The target is acylphosphatase.

Target sequence: MGFENEKVISVRILVTGRVQGVGFRYFIKQTAAQHSVNGWVRNRDDGRVEIAAEGTRQQVDAFIQKVRRGTFFARVKAMDIQMHQPQNYIGFEIKATM

Starting binder: MEKEEIYNILEKILSLLRKLDKGKASEKDKKELVKEIEKFKELVKDKEFANNILIVLFGYLDDIKDKGSKKSLEEAVKRIKEILKKFGYLKQ

This is the structural model for those sequences.
């Protein structure tokens, strides 16, 4: 296992903006694969998008920067990022809205 | 020629999405949808244009699988038209 915090960090991200109904979850999953980030993404009933992201700090930081830039239709207004304990997610999935 | 081929592929994709949206898509229709999307990806050289279209298409597909999400095929079509306009495929 080694230093789990050095090898794998885990974050929970709440994204505010024009982020639902614009293909943002697909973009996030695509971006996660590109940066070798594991976890999940879902829409929330309050209109935000919630992401669980695990990887090395470098992988997660690159993932966050790409997600923050958004897409043609997805406009990120704010991201609230909190550190969480690693969950050892395998792959990256889109979860049902909650 | 390229424009016409792109229009034809997108019209086929939208036709298949309409069947899926109405719950009338057969397994053959679903396989054909995957094939048409792959054909679109291979044919279109402008990767930024292609990626913008794919985000809308897969975004719609993800939303229809998610009972808690609301999605409109009309909105997806509108967004595809906006992308076509931006990249010079649709004048208006």
């Amino acid at each position: 296992m080694g230093f789990e915090n050095e090898k794998v960090i885990s974050v929970r991200i709440l994204v505010t903006g024009r982020v639902q109904g614009v293909g943002f979850r697909y973009f996030i999953k695509q971006t996660a694969a590109q940066h070798s980030v594991n976890g999940w993404v879902r829409n929330r009933d309050d209109g935000r998008v919630e992401i669980a992201a695990e990887g090395t700090r470098q992988q997660v930081d690159a993932f966050i920067q790409k997600v923050r830039r958004g897409t043609f239709f997805a406009r990120v207004k704010a991201m609230d990022i909190q550190m969480h304990q690693p969950q050892n997610y395998i792959g990256f999935e889109i979860k049902a809205t909650m | 020629m390229e424009k016409e081929e792109i229009y034809n592929i997108l019209e086929k994709i939208l036709s298949l999405l309409r069947k899926l949206d109405k719950g009338k898509a057969s397994e053959k229709d679903k396989k054909e949808l995957v094939k048409e999307i792959e054909k679109f990806k291979e044919l279109v050289k402008d990767k930024e244009f292609a990626n913008n279209i794919l985000i809308v298409l897969f975004g719609y597909l993800d939303d229809i699988k998610d009972k808690g999400s609301k999605k409109s095929l009309e909105e997806a079509v509108k967004r595809i038209k906006e992308i076509l306009k931006k990249f010079g495929y649709l004048k208006q």

All the structures and outcomes that follow are computed, not measured.

The first mutant carries F58L, in the binder's third helix, where F58 packs against the target's Y26. The F58L variant is predicted to be far less able to bind, and the model cannot place it reliably on the target. Leucine is hydrophobic too, so the likely loss is the broad, flat ring that meets the tyrosine.

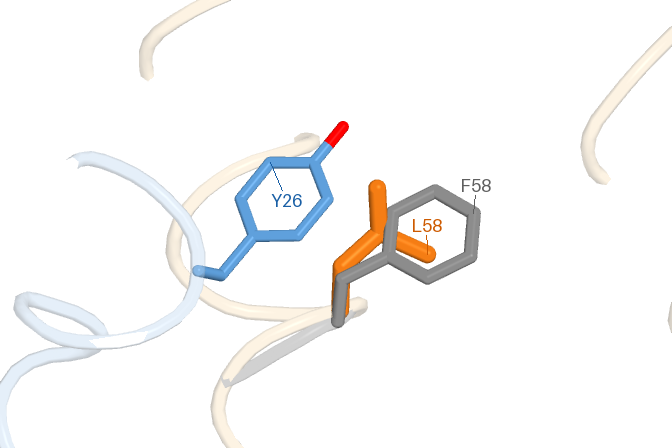
F58L beside target Y26, overlaid on the parent's pose, with the old side chain in gray, the new one in orange and target residues in blue. Only one of the repeated predictions is pictured each time, with dashes for its possible hydrogen bonds; the text goes by what most predictions agree on, which may be fewer bonds.

Next comes I55V/D66N. Binder I55 rests on target G23 and Y26, while D66, in a loop, forms a salt bridge with target R25, packs against A96 and T97, and hydrogen-bonds to T97, including its backbone. Swapping in this pair is expected to give a much weaker binder, and no dependable pose emerges. Valine shortens a packing side chain and asparagine removes the charge facing R25, so either could be responsible.

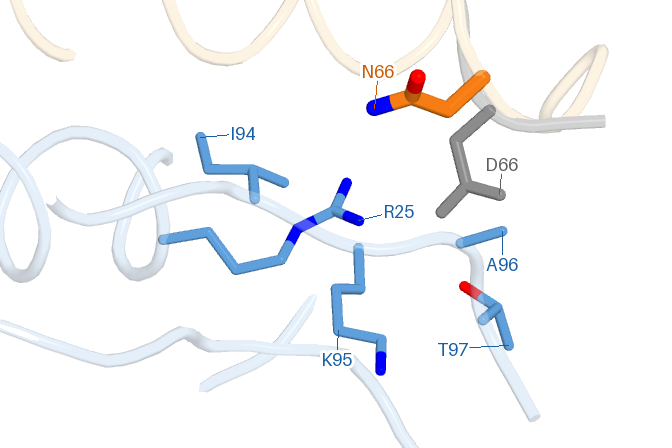
D66N overlaid on the parent's pose, with target R25 and I94 through T97.

N52I/L54Q/D62L/E82D changes four helical positions. Binder N52 and L54 only graze target F72 and Y26, respectively, while D62 lies against I94 and E82 against F73. For this binder, the set is predicted to hinder binding. Its placement is uncertain, and the cost cannot be assigned to any one edit.

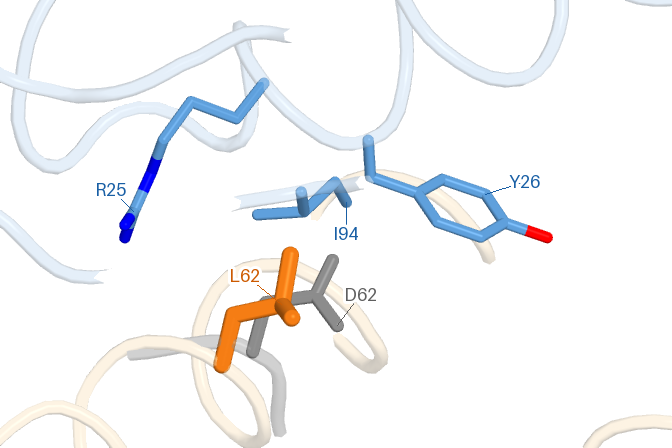
D62L with target R25, Y26 and I94.

D63L/D66E alters both binder aspartates that form salt bridges with target R25. The model leaves this variant far less able to bind, with no trustworthy pose. Leucine cannot pair with arginine, and glutamate, although still acidic, may reach too far to preserve the hydrogen bonds to target T97.

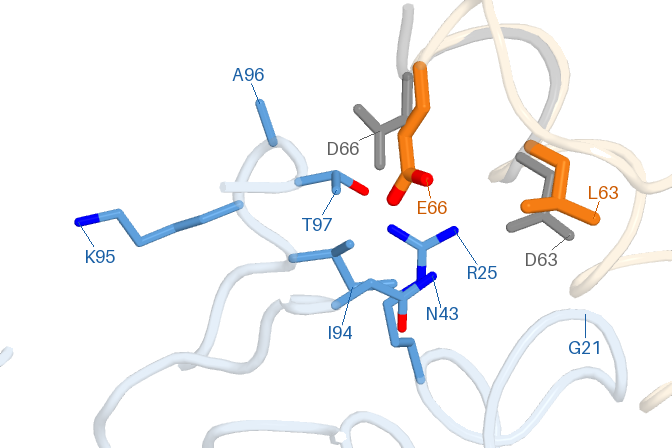
D63L/D66E overlaid on the parent's pose, with target residues including R25, A96 and T97.

In N51F/D66I, the binder's N51 is a hydrogen-bond partner of target Q30, and D66 is again the link to R25 and T97. Swapping in these two residues should, by the prediction, make a much weaker binder. The complex cannot be modelled with confidence. Neither new side chain can supply the old polar bonds, which plausibly explains the drop.

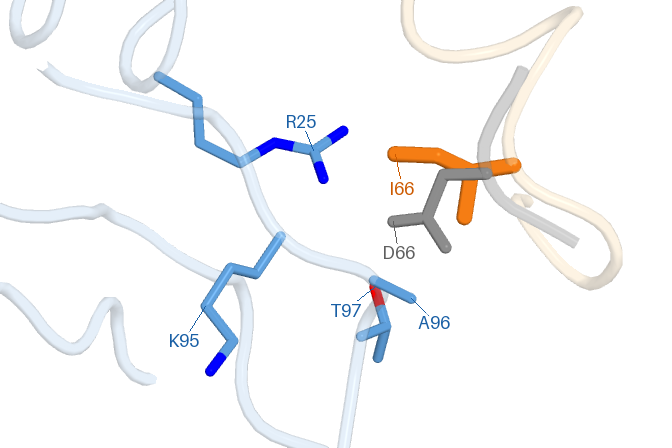
D66I overlaid on the parent's pose, with target R25, K95, A96 and T97.

D63Q is a lone edit to one of the binder's two salt-bridge partners for target R25. It is computed to hinder binding severely, leaving the pose unresolved. Glutamine can still form hydrogen bonds but is neutral and longer, which suggests that this site needs the charge of aspartate, and perhaps its short reach.

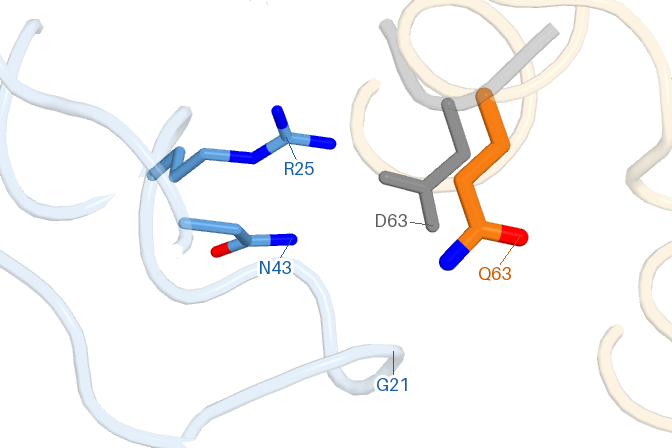
D63Q overlaid on the parent's pose, with target G21, R25 and N43.

I55L/R79Y involves both of the binder's contact helices. I55 sits on target G23 and Y26, and R79, in the fourth helix, hydrogen-bonds to the backbone of target G21 and packs against V22 and F73. This variant is predicted to be far less able to bind, and its position on the target is unclear. Leucine branches differently from isoleucine, and a rigid tyrosine may be unable to reach the G21 backbone properly. Their effects cannot be separated here.

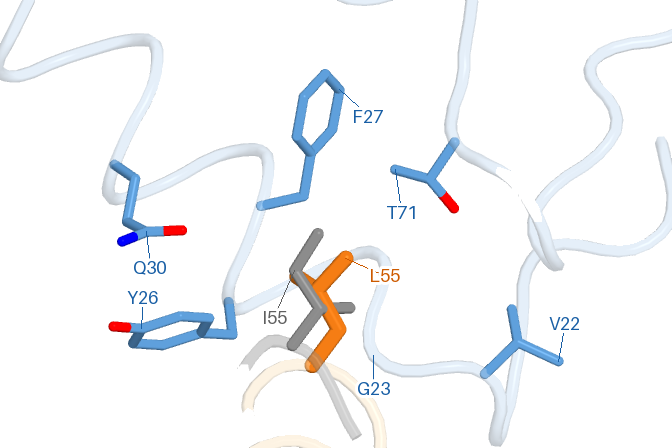
I55L with target residues including G23, Y26 and F27.

R79Q changes only the binder arginine that contacts target G21, V22 and F73. Swapping in glutamine is predicted to give a much stronger binder, and this mutant becomes the parent sequence. Q79 keeps the G21 hydrogen bond and the F73 packing but lets go of V22. Elsewhere, binder I55 now reaches target F27, and binder E75 forms a salt bridge with target R18. A shorter, neutral donor probably serves the same backbone site without bringing a positive charge near R18.

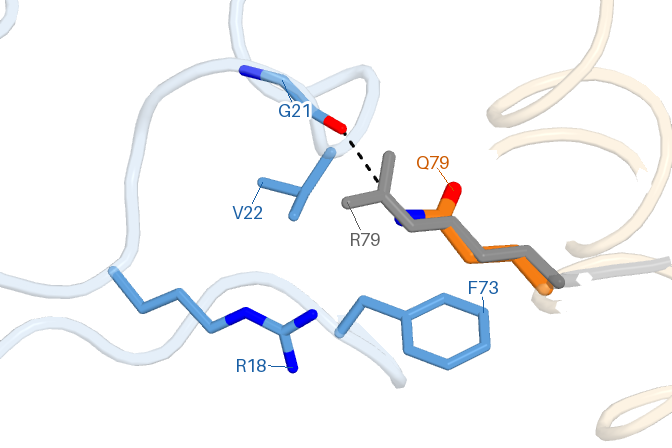
R79Q with target R18, G21, V22 and F73.

F58S/E82Y edits the binder residues lying against target Y26 and F73, respectively. For this binder, the pair is expected to hinder binding greatly. S58 still touches Y26 and Y82 meets both F72 and F73, but binder I83 loses its contact with F72. Serine offers Y26 very little surface, which would fit the F58L result, though the new tyrosine may also crowd out I83.

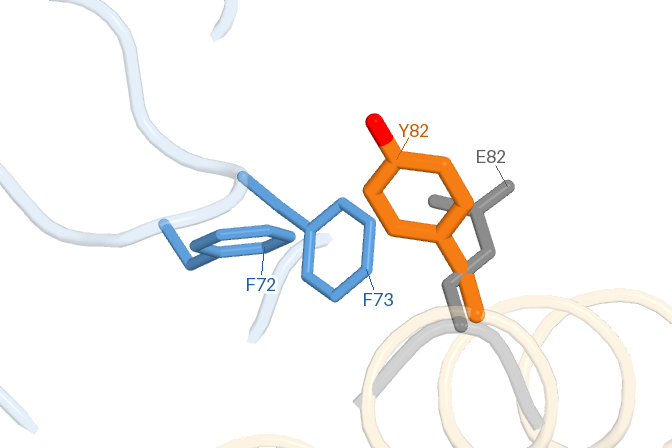
E82Y with target F72 and F73.

N52T/K86E changes two neighbors of target F72: binder N52 brushes the ring and K86 packs against it. The variant is modelled as far less able to bind, and no reliable pose is found. Glutamate reverses the charge at 86 and offers a shorter hydrocarbon stretch to the ring, while threonine suits helices rather poorly. Either might contribute.

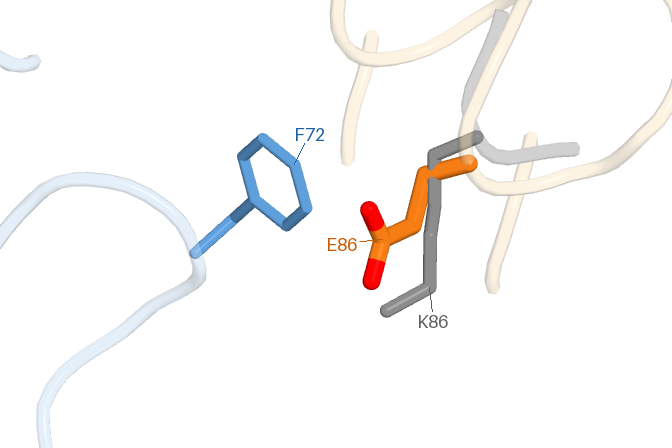
K86E overlaid on the parent's pose, with target F72.

The next mutant is F58Y/D62V. Binder F58 lies on target Y26, and in the present parent D62 makes only glancing contact with R25, Y26 and I94. Swapping in the pair yields a stronger predicted binder, which becomes the parent sequence. Y58 stays on Y26, and V62 packs against I94. Binder N52 and I55 pick up packing with target F72 and T71, respectively, while three polar links from binder to target disappear: N51 to Q30, S69 to N43 and E75 to R18. Valine is plausibly a better neighbor than aspartate for the nonpolar I94, although the edits arrive together.

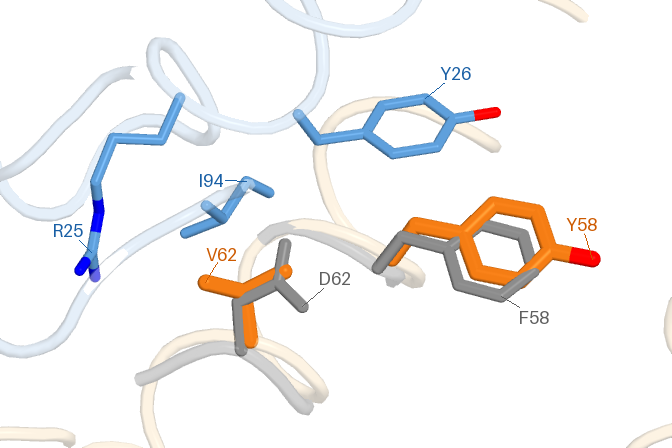
F58Y/D62V with target R25, Y26 and I94.

In N52H/L73F, binder N52 now rests on target F72, whereas binder L73 has no lasting contact with the target. The pair is predicted to help binding and is carried forward. H52 remains on F72, and the binder's new F73 still makes no steady contact. Histidine may give the target's ring a broader partner, or the phenylalanine may act within the binder's fold, but the contacts do not settle it.

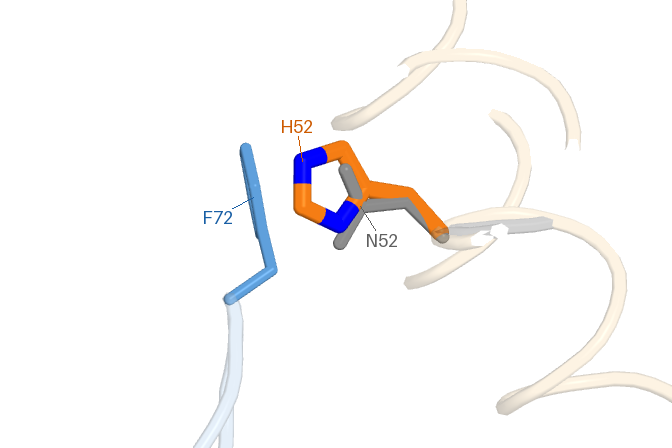
N52H with target F72.

M1S/N51Q/Y60F/K67P changes four binder residues, none of which touches the target consistently in the parent. This variant is computed to be better able to bind, and it becomes the parent sequence. Q51 just reaches target F27, and binder I55 regains its packing on that ring. The other three remain without steady contacts. Proline might stiffen the loop beside D66, but the small contact changes do not clearly explain the gain.

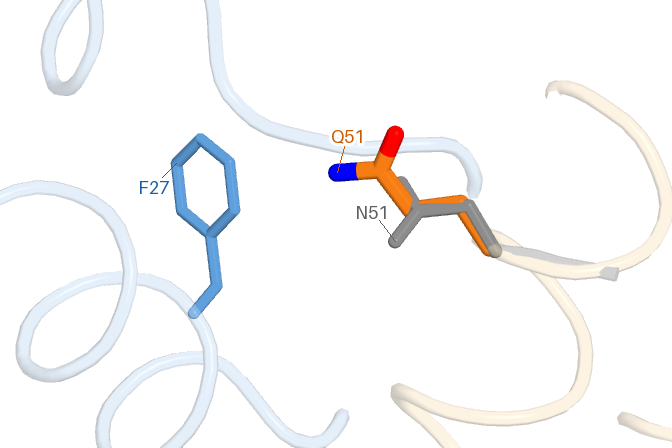
N51Q with target F27.

Y58F removes the hydroxyl from the binder ring that packs against target Y26. Swapping phenylalanine back in is expected to give about an equally good binder, so the parent keeps Y58. F58 makes the same contact, suggesting that the ring matters and the hydroxyl adds little. This also points toward D62V as the useful half of F58Y/D62V, though the surrounding sequence has since changed.

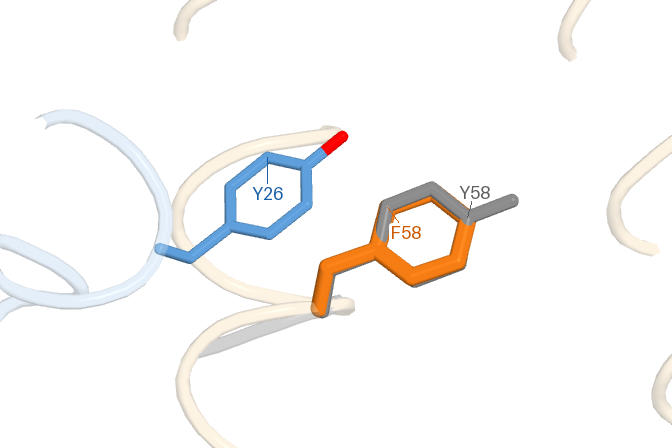
Y58F with target Y26.

D63M/D66V replaces the two binder aspartates that hold target R25, with D66 also engaging A96 and T97. For this binder, the pair is predicted to hinder binding severely. The binder adopts a different pose, in which neither M63 nor V66 keeps a steady contact. The acidic pair therefore seems to help fix where the binder sits.

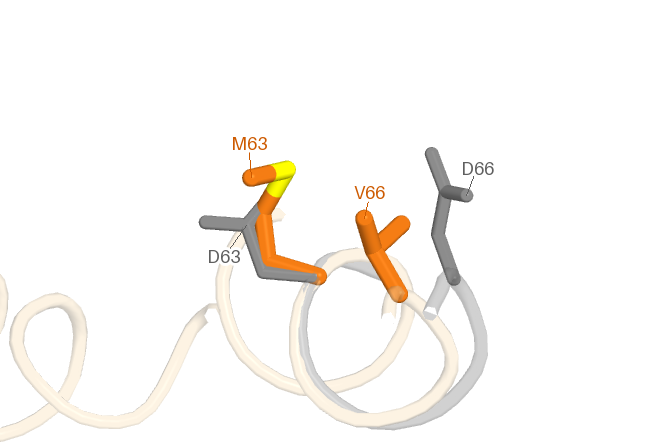
D63M/D66V, with the old binder overlaid on the new pose and no target residues drawn.

V62I/D63W edits adjacent binder residues, V62 on target I94 and D63 in its salt bridge with R25. The model predicts a variant far less able to bind. I62 packs against both I94 and Y26, but W63 only skims R25. Given the result for D63Q alone, the missing salt bridge is the likelier cause, and a large ring evidently does not make up for it.

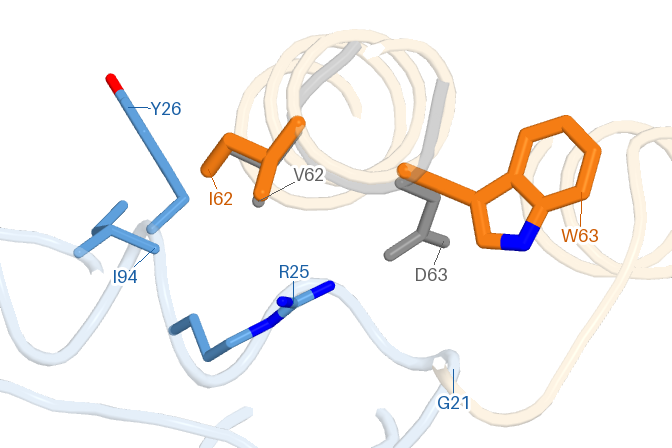
V62I/D63W with target G21, R25, Y26 and I94.

Another mutant combines Q51W/I55L/Y58M/F87A. Binder Q51 and F87 lightly touch target F27 and F72, respectively, I55 nestles among G23, Y26, F27 and T71, and Y58 lies on Y26. Swapping in all four is expected to give a weaker binder. W51 packs against target Q30 and M58 stays on Y26, but L55 loses G23 and A87 makes no steady contact. The missing ring at 58 and the altered fit at 55 are consistent with earlier losses, though neither is isolated here.

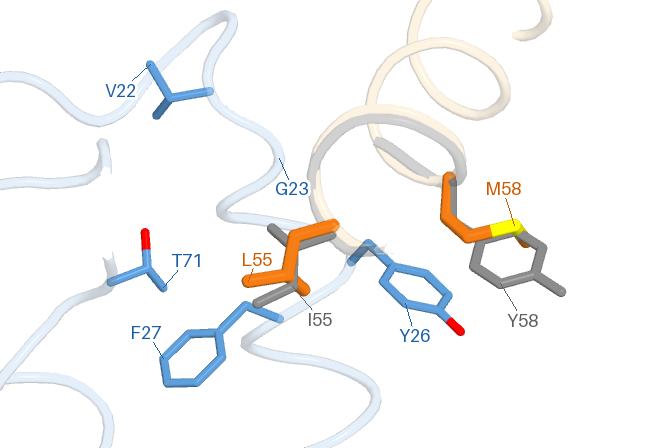
I55L/Y58M with target V22, G23, Y26, F27 and T71.

I83V/K86F sits in the binder's fourth helix, where I83 packs against target F72 and F73, and K86 against F72. The pair is predicted to be roughly binding-neutral and is not kept. V83 and F86 preserve the same contacts. This patch appears to accept different nonpolar surfaces, although a gain from one edit could be masking a loss from the other.

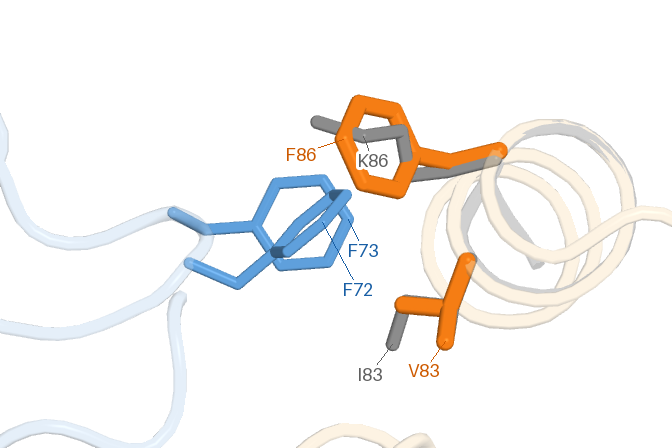
I83V/K86F with target F72 and F73.

E75D shortens a binder glutamate that, in the current parent, once again forms a salt bridge with target R18. The E75D variant is modelled as about equally able to bind, and the parent is retained. D75 has no steady target contact, probably because it falls short of the arginine. That bridge thus appears dispensable, unlike the one from D63 to R25.

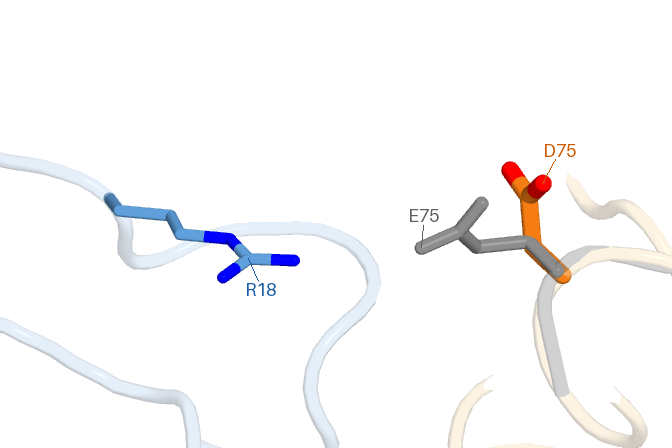
E75D with target R18.

The best design overall carries R79Q, F58Y/D62V, N52H/L73F and M1S/N51Q/Y60F/K67P. It is predicted to bind far better than the starting binder, and its interface is modelled with confidence.

Final binder: SEKEEIYNILEKILSLLRKLDKGKASEKDKKELVKEIEKFKELVKDKEFAQHILIVLYGFLVDIKDPGSKKSFEEAVKQIKEILKKFGYLKQ

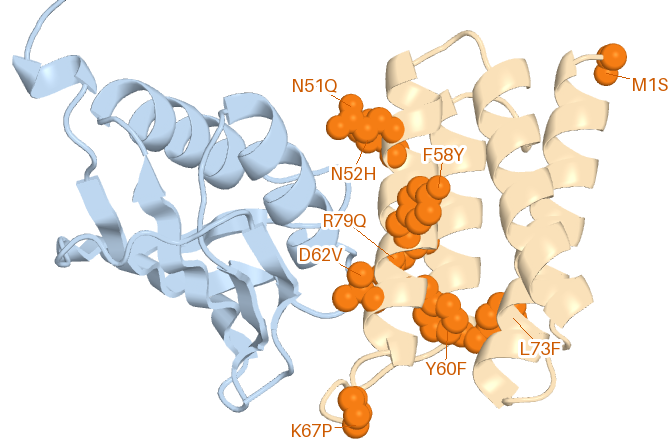
The whole final complex, with the target in pale blue, the binder in pale orange and side chains that differ from the start as orange spheres.

Against this target, the predictions favor aspartates at binder positions 63 and 66, which hold target R25 and, through D66, bond to T97. Every mutant that changes either is predicted to bind far worse, although only 63 is tested alone. They also favor phenylalanine or tyrosine at 58 against target Y26, isoleucine at 55 among G23, Y26, F27 and T71, and probably a small hydrophobic residue such as valine at 62 against I94. At 79, glutamine is strongly preferred to arginine as the hydrogen-bond donor to the target's G21 backbone.

The target's F72 and F73 are covered by binder H52, V56, E82, I83 and K86, and seem to call for nonpolar surface, with some freedom at 83 and 86. The salt bridge from binder E75 to target R18 looks optional. The predictions argue most clearly against neutralizing the acidic pair or removing the ring at 58, and they offer no support for reshaping I55 or for putting a bulky aromatic residue in place of the polar side chains at 63, 79 or 82.